# Fitting a minibinder to an IS200-like transposase

A tryptophan sits on a loop of the transposase IS200 like protein from Calycomorphotria hydatis, with side chains from several strands of a 92-residue minibinder gathered around it. Elsewhere, this target offers a pair of histidines, several arginines and a stretch of backbone that pairs with the binder's first strand.

The target sequence: MYNDPIAYFLTWTTYGTWLSGDGRGWIRDDSSEIQSESLPLQFLSDAMLTEPAFILSKQQRMDIKSAIEERVKYKRWILHAINVRTNHVHVVVSTRETSGKQSMSQLKSWATRRLKQTQQDRQKWWTRGGSARSIFTDSSLESIIHYVLHEQ

The starting binder: MSEEILKYMKKVSKQLKKNYPDKDIIVGPSPKDEDGHQYVYGLVLDKKGNILLRVMLDLNENGKFLHAFIRKDDDMEHYSAKEFKKKFLGEN

Modelled complex:
């Protein structure tokens, strides 16, 4: 006997987020010393990206928020909270019959559509996938809303 | 490098080596982003250098640990700071 979620906590990241590095100050598993040399993370990031990492400008963060609000309204979903950072997005949303992963996919697509209006030459926007957690209680929902809006 | 970045680099490195004793562990910081946030990245590598798992911790401009992400292949999990400390670092 499975109860349907009352909402989903969605999180996804921008292209290149997972491949970024500083190139300095790293630790290996067998050392307590900080290394001053170039970091393998930076080297791996440069070799893996086919275009620059996508970092959201302040205007792009506002555009994404607006686009997500429009989509949620169109779908007659309920948007409880949204926070857009330079490299990730948090959304708390009630979607009725749409799954968390499917709703995340739709919101990512709608955000991309809006971003393409002002940046048409980029091909890679988001890391594939993301996190979609089911929320089952009003208490958890209230806690997660507070977290998204006030603890970022 | 700030005290908080170094603190979490050491905590992540220690826990990853404990969880993956036969793998190479590399942990390092990012540059600060435009909002002053800085990230701690952790990698678990096999002997061929393939990345088996990635960890990213987000610390704000004041050094407060906010949340973490763990990615394996296309699967990603998001953890609040409290959840990550409890479930990954084994803390209270």
């Amino acid at each position: 006997m499975y109860n349907d979620p009352i909402a989903y906590f969605l999180t996804w990241t921008t292209y290149g987020t997972w491949l970024s590095g500083d190139g300095r100050g790293w630790i290996r598993d067998d050392s307590s010393e900080i290394q001053s040399e170039s970091l393998p993370l930076q080297f791996l990031s440069d070799a893996m990206l086919t275009e620059p990492a996508f970092i959201l400008s302040k205007q792009q963060r506002m555009d994404i928020k607006s686009a997500i609000e429009e989509r949620v309204k169109y779908k007659r979903w309920i948007l409880h909270a949204i926070n857009v950072r330079t490299n990730h997005v948090h959304v708390v949303v009630s979607t009725r019959e749409t799954s968390g992963k499917q709703s995340m996919s739709q919101l990512k697509s709608w955000a991309t559509r809006r971003l393409k209006q002002t940046q048409q030459d980029r091909q890679k926007w988001w890391t594939r996938g993301g996190s979609a957690r089911s929320i089952f209680t009003d208490s958890s929902l209230e806690s997660i809303i507070h977290y998204v809006l006030h603890e970022q | 490098m700030s005290e908080e970045i170094l603190k979490y680099m050491k905590k992540v490195s220690k826990q990853l080596k404990k969880n993956y004793p036969d793998k190479d562990i590399i942990v390092g910081p990012s540059p600060k982003d435009e909002d002053g946030h800085q990230y701690v990245y952790g990698l678990v590598l096999d002997k061929k250098g393939n990345i088996l798992l990635r960890v990213m911790l987000d610390l704000n401009e004041n050094g407060k640990f906010l949340h973490a992400f763990i990615r394996k292949d296309d699967d990603m999990e998001h953890y609040s700071a409290k959840e990550f400390k409890k479930k990954f670092l084994g803390e209270n």

All structures and binding effects here are predicted by computer, not measured at the bench. Each variant changes the best binder so far, called the template, and is judged against it.

## The first strand and the central sheet

The first variant changes methionine 1 to tryptophan, isoleucine 25 to asparagine, glutamate 34 to asparagine and glutamate 83 to phenylalanine. In the template, Met1 rests on the target's Gly25 and Ile34, and Ile25 lies against its Asp29. The two glutamates form salt bridges with target Arg61 and Arg133, respectively.

The predicted interaction loses a great deal of strength. Trp1 keeps the old partners and Asn25 preserves the backbone pairing, but both salt bridges vanish, as does one between binder Lys17 and target Asp29. The lost charge pairs are a plausible cause, though no single change can be blamed.

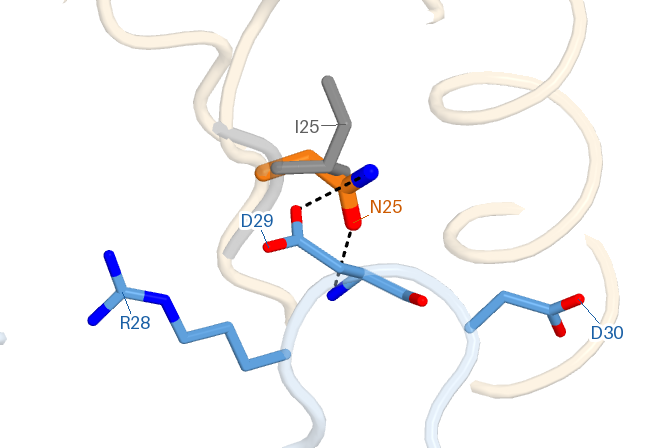
Isoleucine 25 to asparagine near target Arg28, Asp29 and Asp30, with the old side chain gray, the new one orange and target residues blue. These views use one predicted model apiece and draw its polar contacts as dashes; some don't hold up in repeat predictions, and the text doesn't count them.

Next come glutamine 38 to histidine, tyrosine 41 to isoleucine, phenylalanine 69 to methionine and glutamate 77 to leucine. Both aromatic rings lean on that loop tryptophan, the target's Trp18, and Tyr41 also hydrogen-bonds to the backbone of target Thr17. Gln38 and Glu77 make little or no contact.

What these changes do to modelled binding is leave it about as it is, so the template stays. Ile41 lets go of Thr17 and Trp18, while Met69 still touches Trp18. Either the changes matter little or their effects cancel.

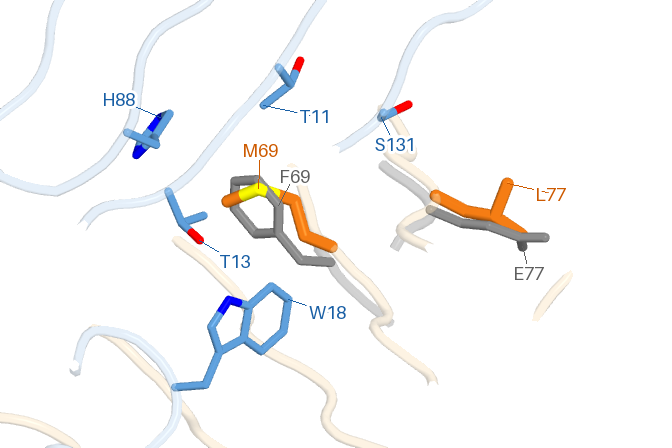
Phenylalanine 69 to methionine and glutamate 77 to leucine, with target Thr11, Thr13, Trp18, His88 and Ser131.

## Around the binder's acidic loop

This variant changes lysine 23 to histidine, aspartate 24 to tyrosine, aspartate 35 to valine and aspartate 58 to threonine. The first two sit near target Asp29. Asp35 pairs with the target's Arg61 and Arg85, and Asp58 also pairs with Arg85.

The computed outcome is a much less stable complex. Neither Val35 nor Thr58 can form a salt bridge, and binder Asp33 loses its own bridge to Arg85. Stripping negative charge from around these arginines probably accounts for much of the damage.

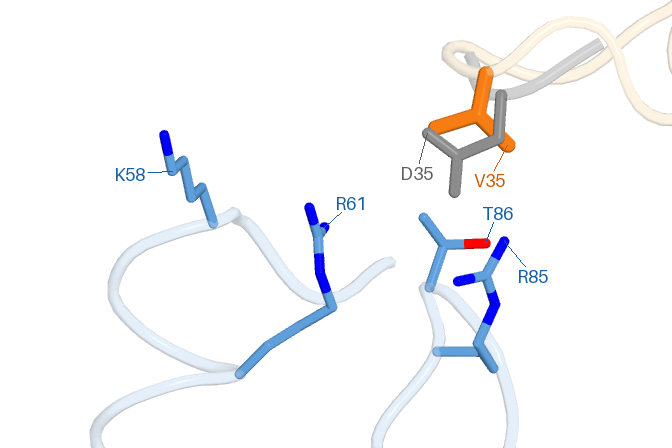
Aspartate 35 to valine beside target Lys58, Arg61, Arg85 and Thr86.

Another set combines methionine 9 to glutamate, histidine 37 to tyrosine, leucine 43 to valine and leucine 66 to asparagine. Met9 nestles against the target's Trp26 and Ile27, His37 hydrogen-bonds to its Arg85, and the leucines touch its Leu41 and Gln152, respectively.

This binder is predicted to be a far weaker hit than the template. Glu9 only grazes Ile27, Tyr37 gives up the hydrogen bond, and Val43 falls out of contact, although Asn66 finds the backbone of target Glu151. Lost hydrophobic packing is a likely contributor.

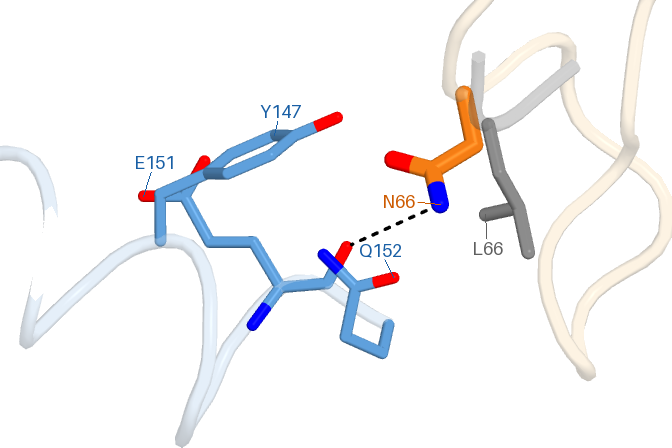
Leucine 66 to asparagine with target Tyr147, Glu151 and Gln152.

Glutamate 34 to alanine alters just one residue, which pairs with target Arg61 and rests on target Thr86. With this change, predicted binding holds steady, and the starting design remains the template. Ala34 merely brushes Thr86, so this salt bridge looks dispensable, perhaps because binder Asp35 also pairs with Arg61.

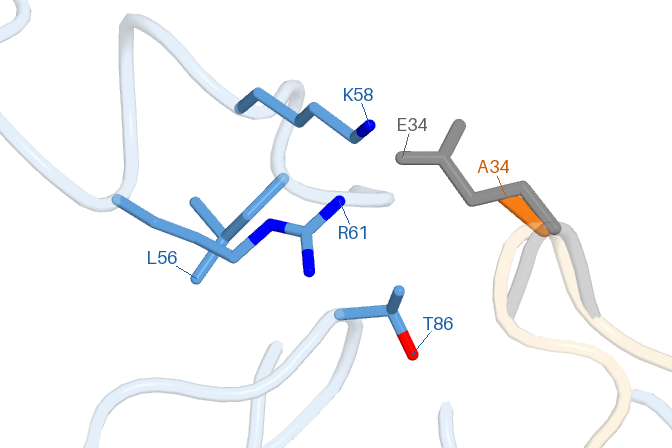
Glutamate 34 to alanine near target Leu56, Lys58, Arg61 and Thr86.

## The sheet facing target Tyr147 and Trp18

On the binder's fifth strand, serine 80 to phenylalanine replaces a small residue that touches only target Tyr147. The modelled interaction gains strength, and this variant becomes the template.

Phe80 reaches the target's Phe9, Arg133 and Ile144 as well as Tyr147. The ring probably helps by covering a largely hydrophobic patch that serine is too small and polar to bury.

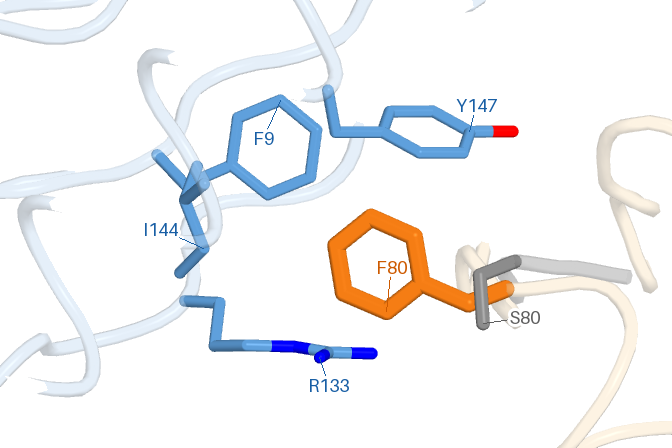
Serine 80 to phenylalanine among target Phe9, Arg133, Ile144 and Tyr147.

Tyrosine 41 to leucine swaps out a ring that lies against target Trp18 and Ser20 and hydrogen-bonds to the Thr17 backbone. Its effect is to leave expected binding about where it was, and it is not kept. Of those partners, Leu41 retains only Ser20, suggesting that the tyrosine's other contacts add little overall.

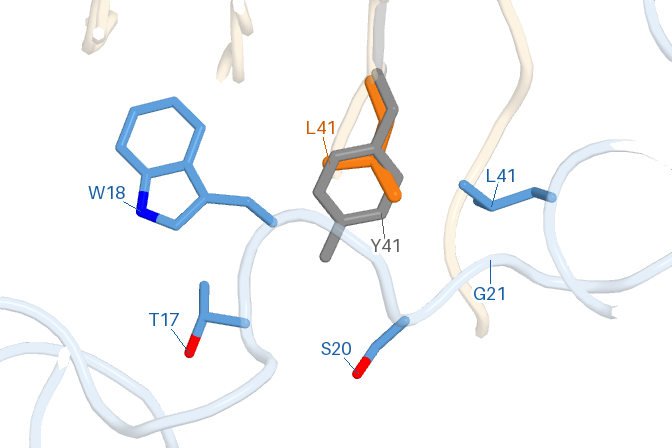
Tyrosine 41 to leucine with target Thr17, Trp18 and Ser20.

Phenylalanine 69 to methionine now appears alone. In this template, the ring sits against the target's Thr11, Trp18 and His88. The predicted outcome is a more stable complex, and Met69 is carried forward.

Methionine keeps Trp18 and His88 and touches target Thr13, while binder Lys64 gains a salt bridge to target Glu151. A flexible chain may settle here more easily than a rigid ring. Its earlier appearance brought no net gain, but that involved three other changes and a different template.

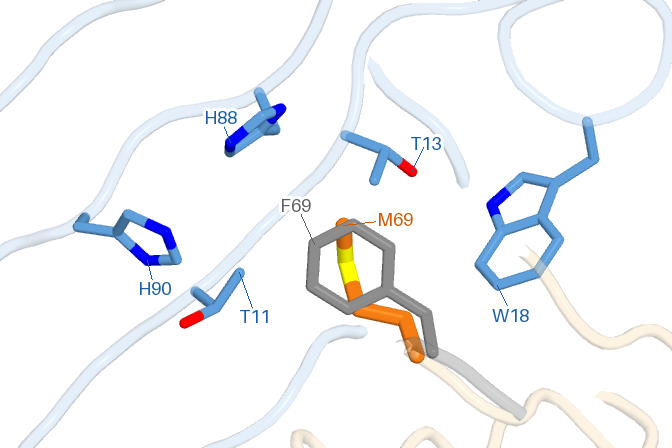
Phenylalanine 69 to methionine against target Thr11, Thr13, Trp18, His88 and His90.

## Along the target's long loop

The next variant changes serine 13 to threonine, proline 29 to glutamate, proline 31 to aspartate and glutamate 83 to leucine. Ser13 hydrogen-bonds to the backbone of target Asp29, the prolines skim the target loop between Ser20 and Gly25, and Glu83 pairs with target Arg133.

With these changes, computed binding weakens. Both new acids form salt bridges with target Arg24, but Leu83 loses Arg133, and binder Lys17 loses its bridge to Asp29. The new pairs may not repay those losses, and removing prolines could also loosen the binder.

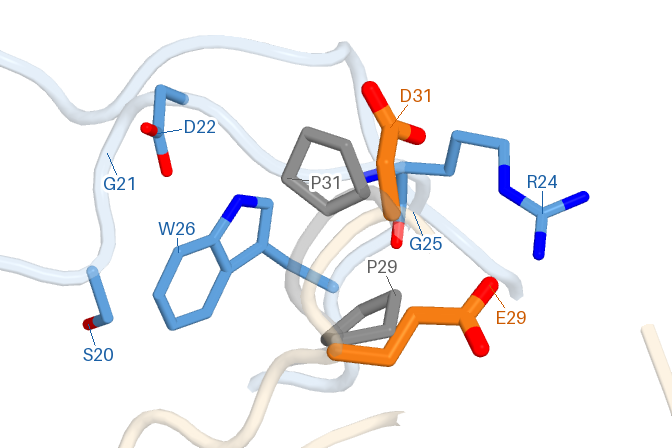
Proline 29 to glutamate and proline 31 to aspartate beside target Ser20, Gly21, Asp22, Arg24, Gly25 and Trp26.

Arginine 71 to lysine alters a side chain lying along target Trp18 and Thr127. The predicted interaction keeps roughly the strength of the template, which stays as it is. Lysine touches the same two residues, so either long, positive side chain seems to serve.

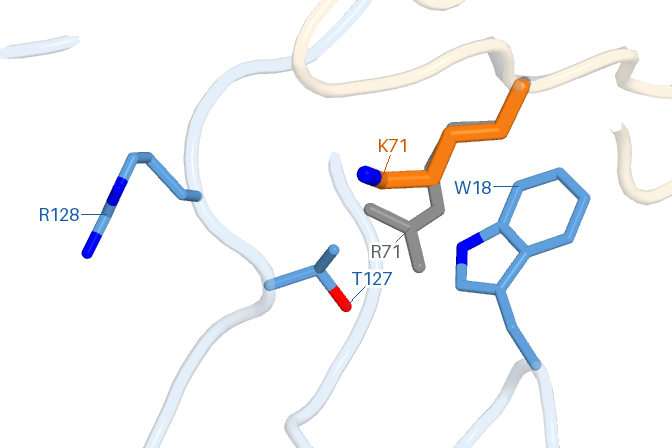
Arginine 71 to lysine with target Trp18, Thr127 and Arg128.

Methionine 69 to leucine revisits the contact with target Thr13, Trp18 and His88. The change does little to modelled binding, and Met69 remains. Leu69 touches the target's Thr11 and Trp18, consistent with a spot that accepts more than one nonaromatic, hydrophobic shape.

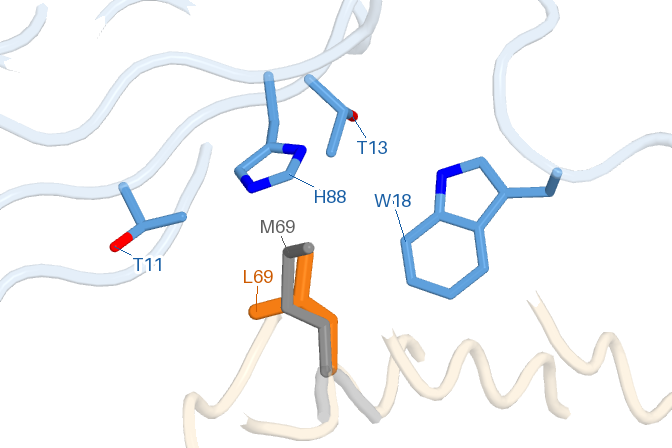
Methionine 69 to leucine near target Thr11, Thr13, Trp18 and His88.

## The target's histidine pair and the binder's first strand

Here the changes are glycine 28 to tyrosine, leucine 43 to histidine, histidine 67 to glutamate and arginine 71 to lysine. Gly28 scarcely reaches target Trp26, and Leu43 touches target Leu41. His67 hydrogen-bonds to the target's His88, while Arg71 lies along its Trp18 and Thr127.

The computed outcome is a more stable complex, and all four changes enter the template. Tyr28 spreads across the target's Gly21, Trp26, Leu39 and Phe43, and His43 also meets Phe43. Glu67 forms a salt bridge with target Arg85 and hydrogen bonds with target His88, His90 and Tyr147, though binder Asp35 releases Arg85.

Lys71 keeps the old contacts and made little difference alone. The gain therefore probably comes from the added aromatic packing, the polar network or both, but this variant cannot separate them.

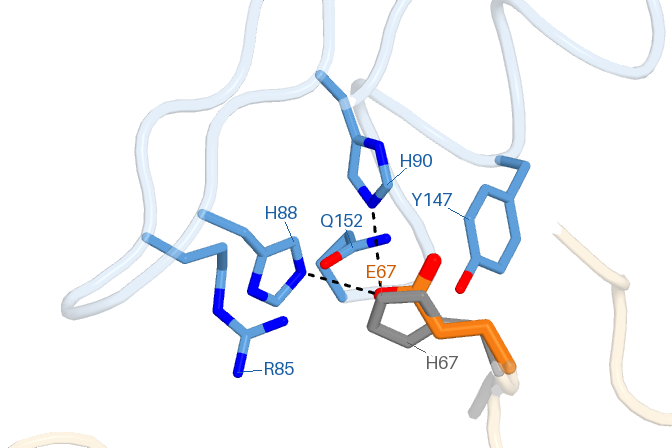
Histidine 67 to glutamate among target Arg85, His88, His90, Tyr147 and Gln152.

Another variant combines methionine 1 to arginine, glutamate 34 to leucine, glutamate 67 to lysine and glutamate 83 to arginine. Met1 has no lasting contact in this template, while the glutamates pair with target Arg61, Arg85 and Arg133, respectively.

This binder is a far weaker predicted hit. It cannot be placed reliably on the target, so its new contacts are unknown. Repulsion is a reasonable guess, since two acids that faced arginines have become positive.

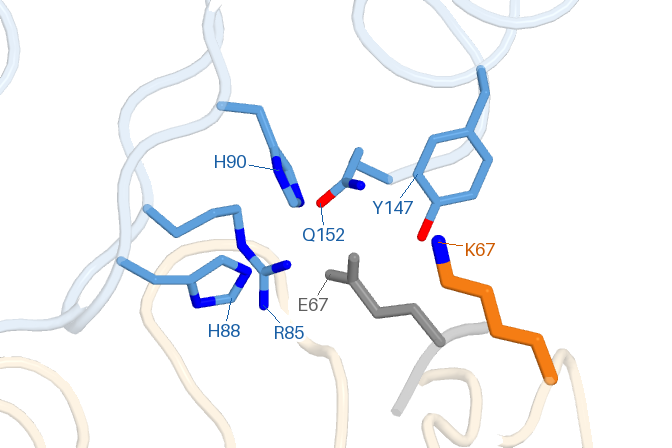
Glutamate 67 to lysine, laid onto the template's pose, with target Arg85, His88, His90 and Tyr147.

Next are valine 27 to tryptophan, methionine 56 to serine, glutamate 67 to phenylalanine and phenylalanine 80 to leucine. Val27 pairs through its backbone with target Ile27, and Met56 covers target Thr17 and Trp18. Glu67 holds its polar network, and Phe80 occupies the patch beside target Tyr147.

With these changes, predicted binding weakens sharply. Trp27 preserves the backbone bond, but Ser56 loses Thr17 and Leu80 reaches only Tyr147. Phe67 rests on the target's histidines and Tyr147 without the salt bridge or hydrogen bonds. Lost polar bonds and thinner packing probably both contribute.

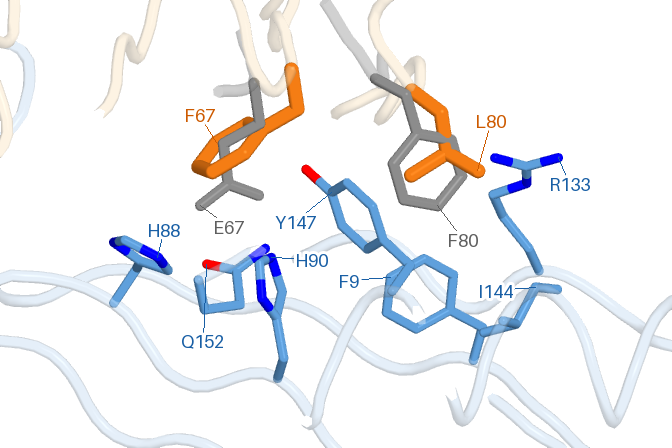
Glutamate 67 to phenylalanine and phenylalanine 80 to leucine, with target Phe9, His88, His90, Arg133, Ile144 and Tyr147.

Aspartate 24 to glutamate lengthens an acid that sits near another negative charge, target Asp29. The modelled interaction keeps about the same strength, and the change is not adopted. Glu24 reaches target Arg28 to form a salt bridge, while binder Ser13 loses its hydrogen bond to the Asp29 backbone. The two effects may offset each other.

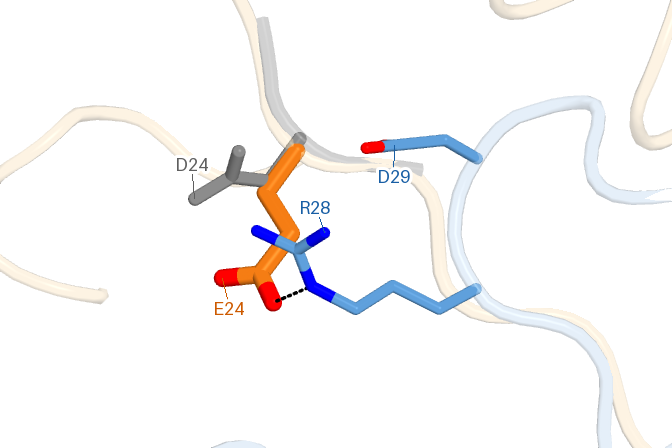
Aspartate 24 to glutamate beside target Arg28 and Asp29.

## The whole interface

The best design carries Tyr28, His43, Glu67, Met69, Lys71 and Phe80, and is predicted to bind far better than the starting binder.

Its sequence: MSEEILKYMKKVSKQLKKNYPDKDIIVYPSPKDEDGHQYVYGHVLDKKGNILLRVMLDLNENGKFLEAMIKKDDDMEHYFAKEFKKKFLGEN

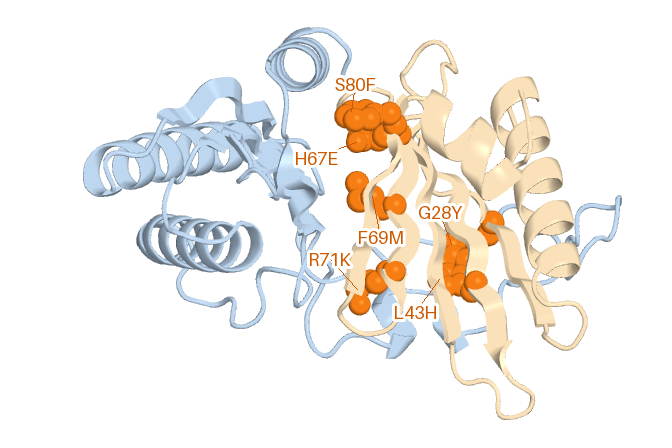
The final complex, with the target pale blue, the binder pale orange and side chains that differ from the start shown as orange spheres.

The predictions favor a large aromatic residue at binder position 80, covering the target's Phe9, Ile144 and Tyr147, and methionine at 69 against its Trp18, with leucine a comparable option. Single changes support both choices. Evidence from combined changes also favors glutamate at 67, facing target Arg85 and the histidine pair, and tyrosine at 28 with histidine at 43 around target Phe43.

Around these, the favored designs keep backbone pairing at binder positions 25 and 27, methionines at 9 and 56, and acids at 35, 58 and 83, although none of these is tested alone. There is room for alanine at 34, leucine at 41, glutamate at 24, and either arginine or lysine at 71.

The predictions argue against removing several acids that face the target's arginines, putting positive charges in their place, or trimming several hydrophobic contacts together. An extra salt bridge is no guarantee of a gain. What this target appears to want is its hydrophobic patches covered while its arginines keep acidic partners.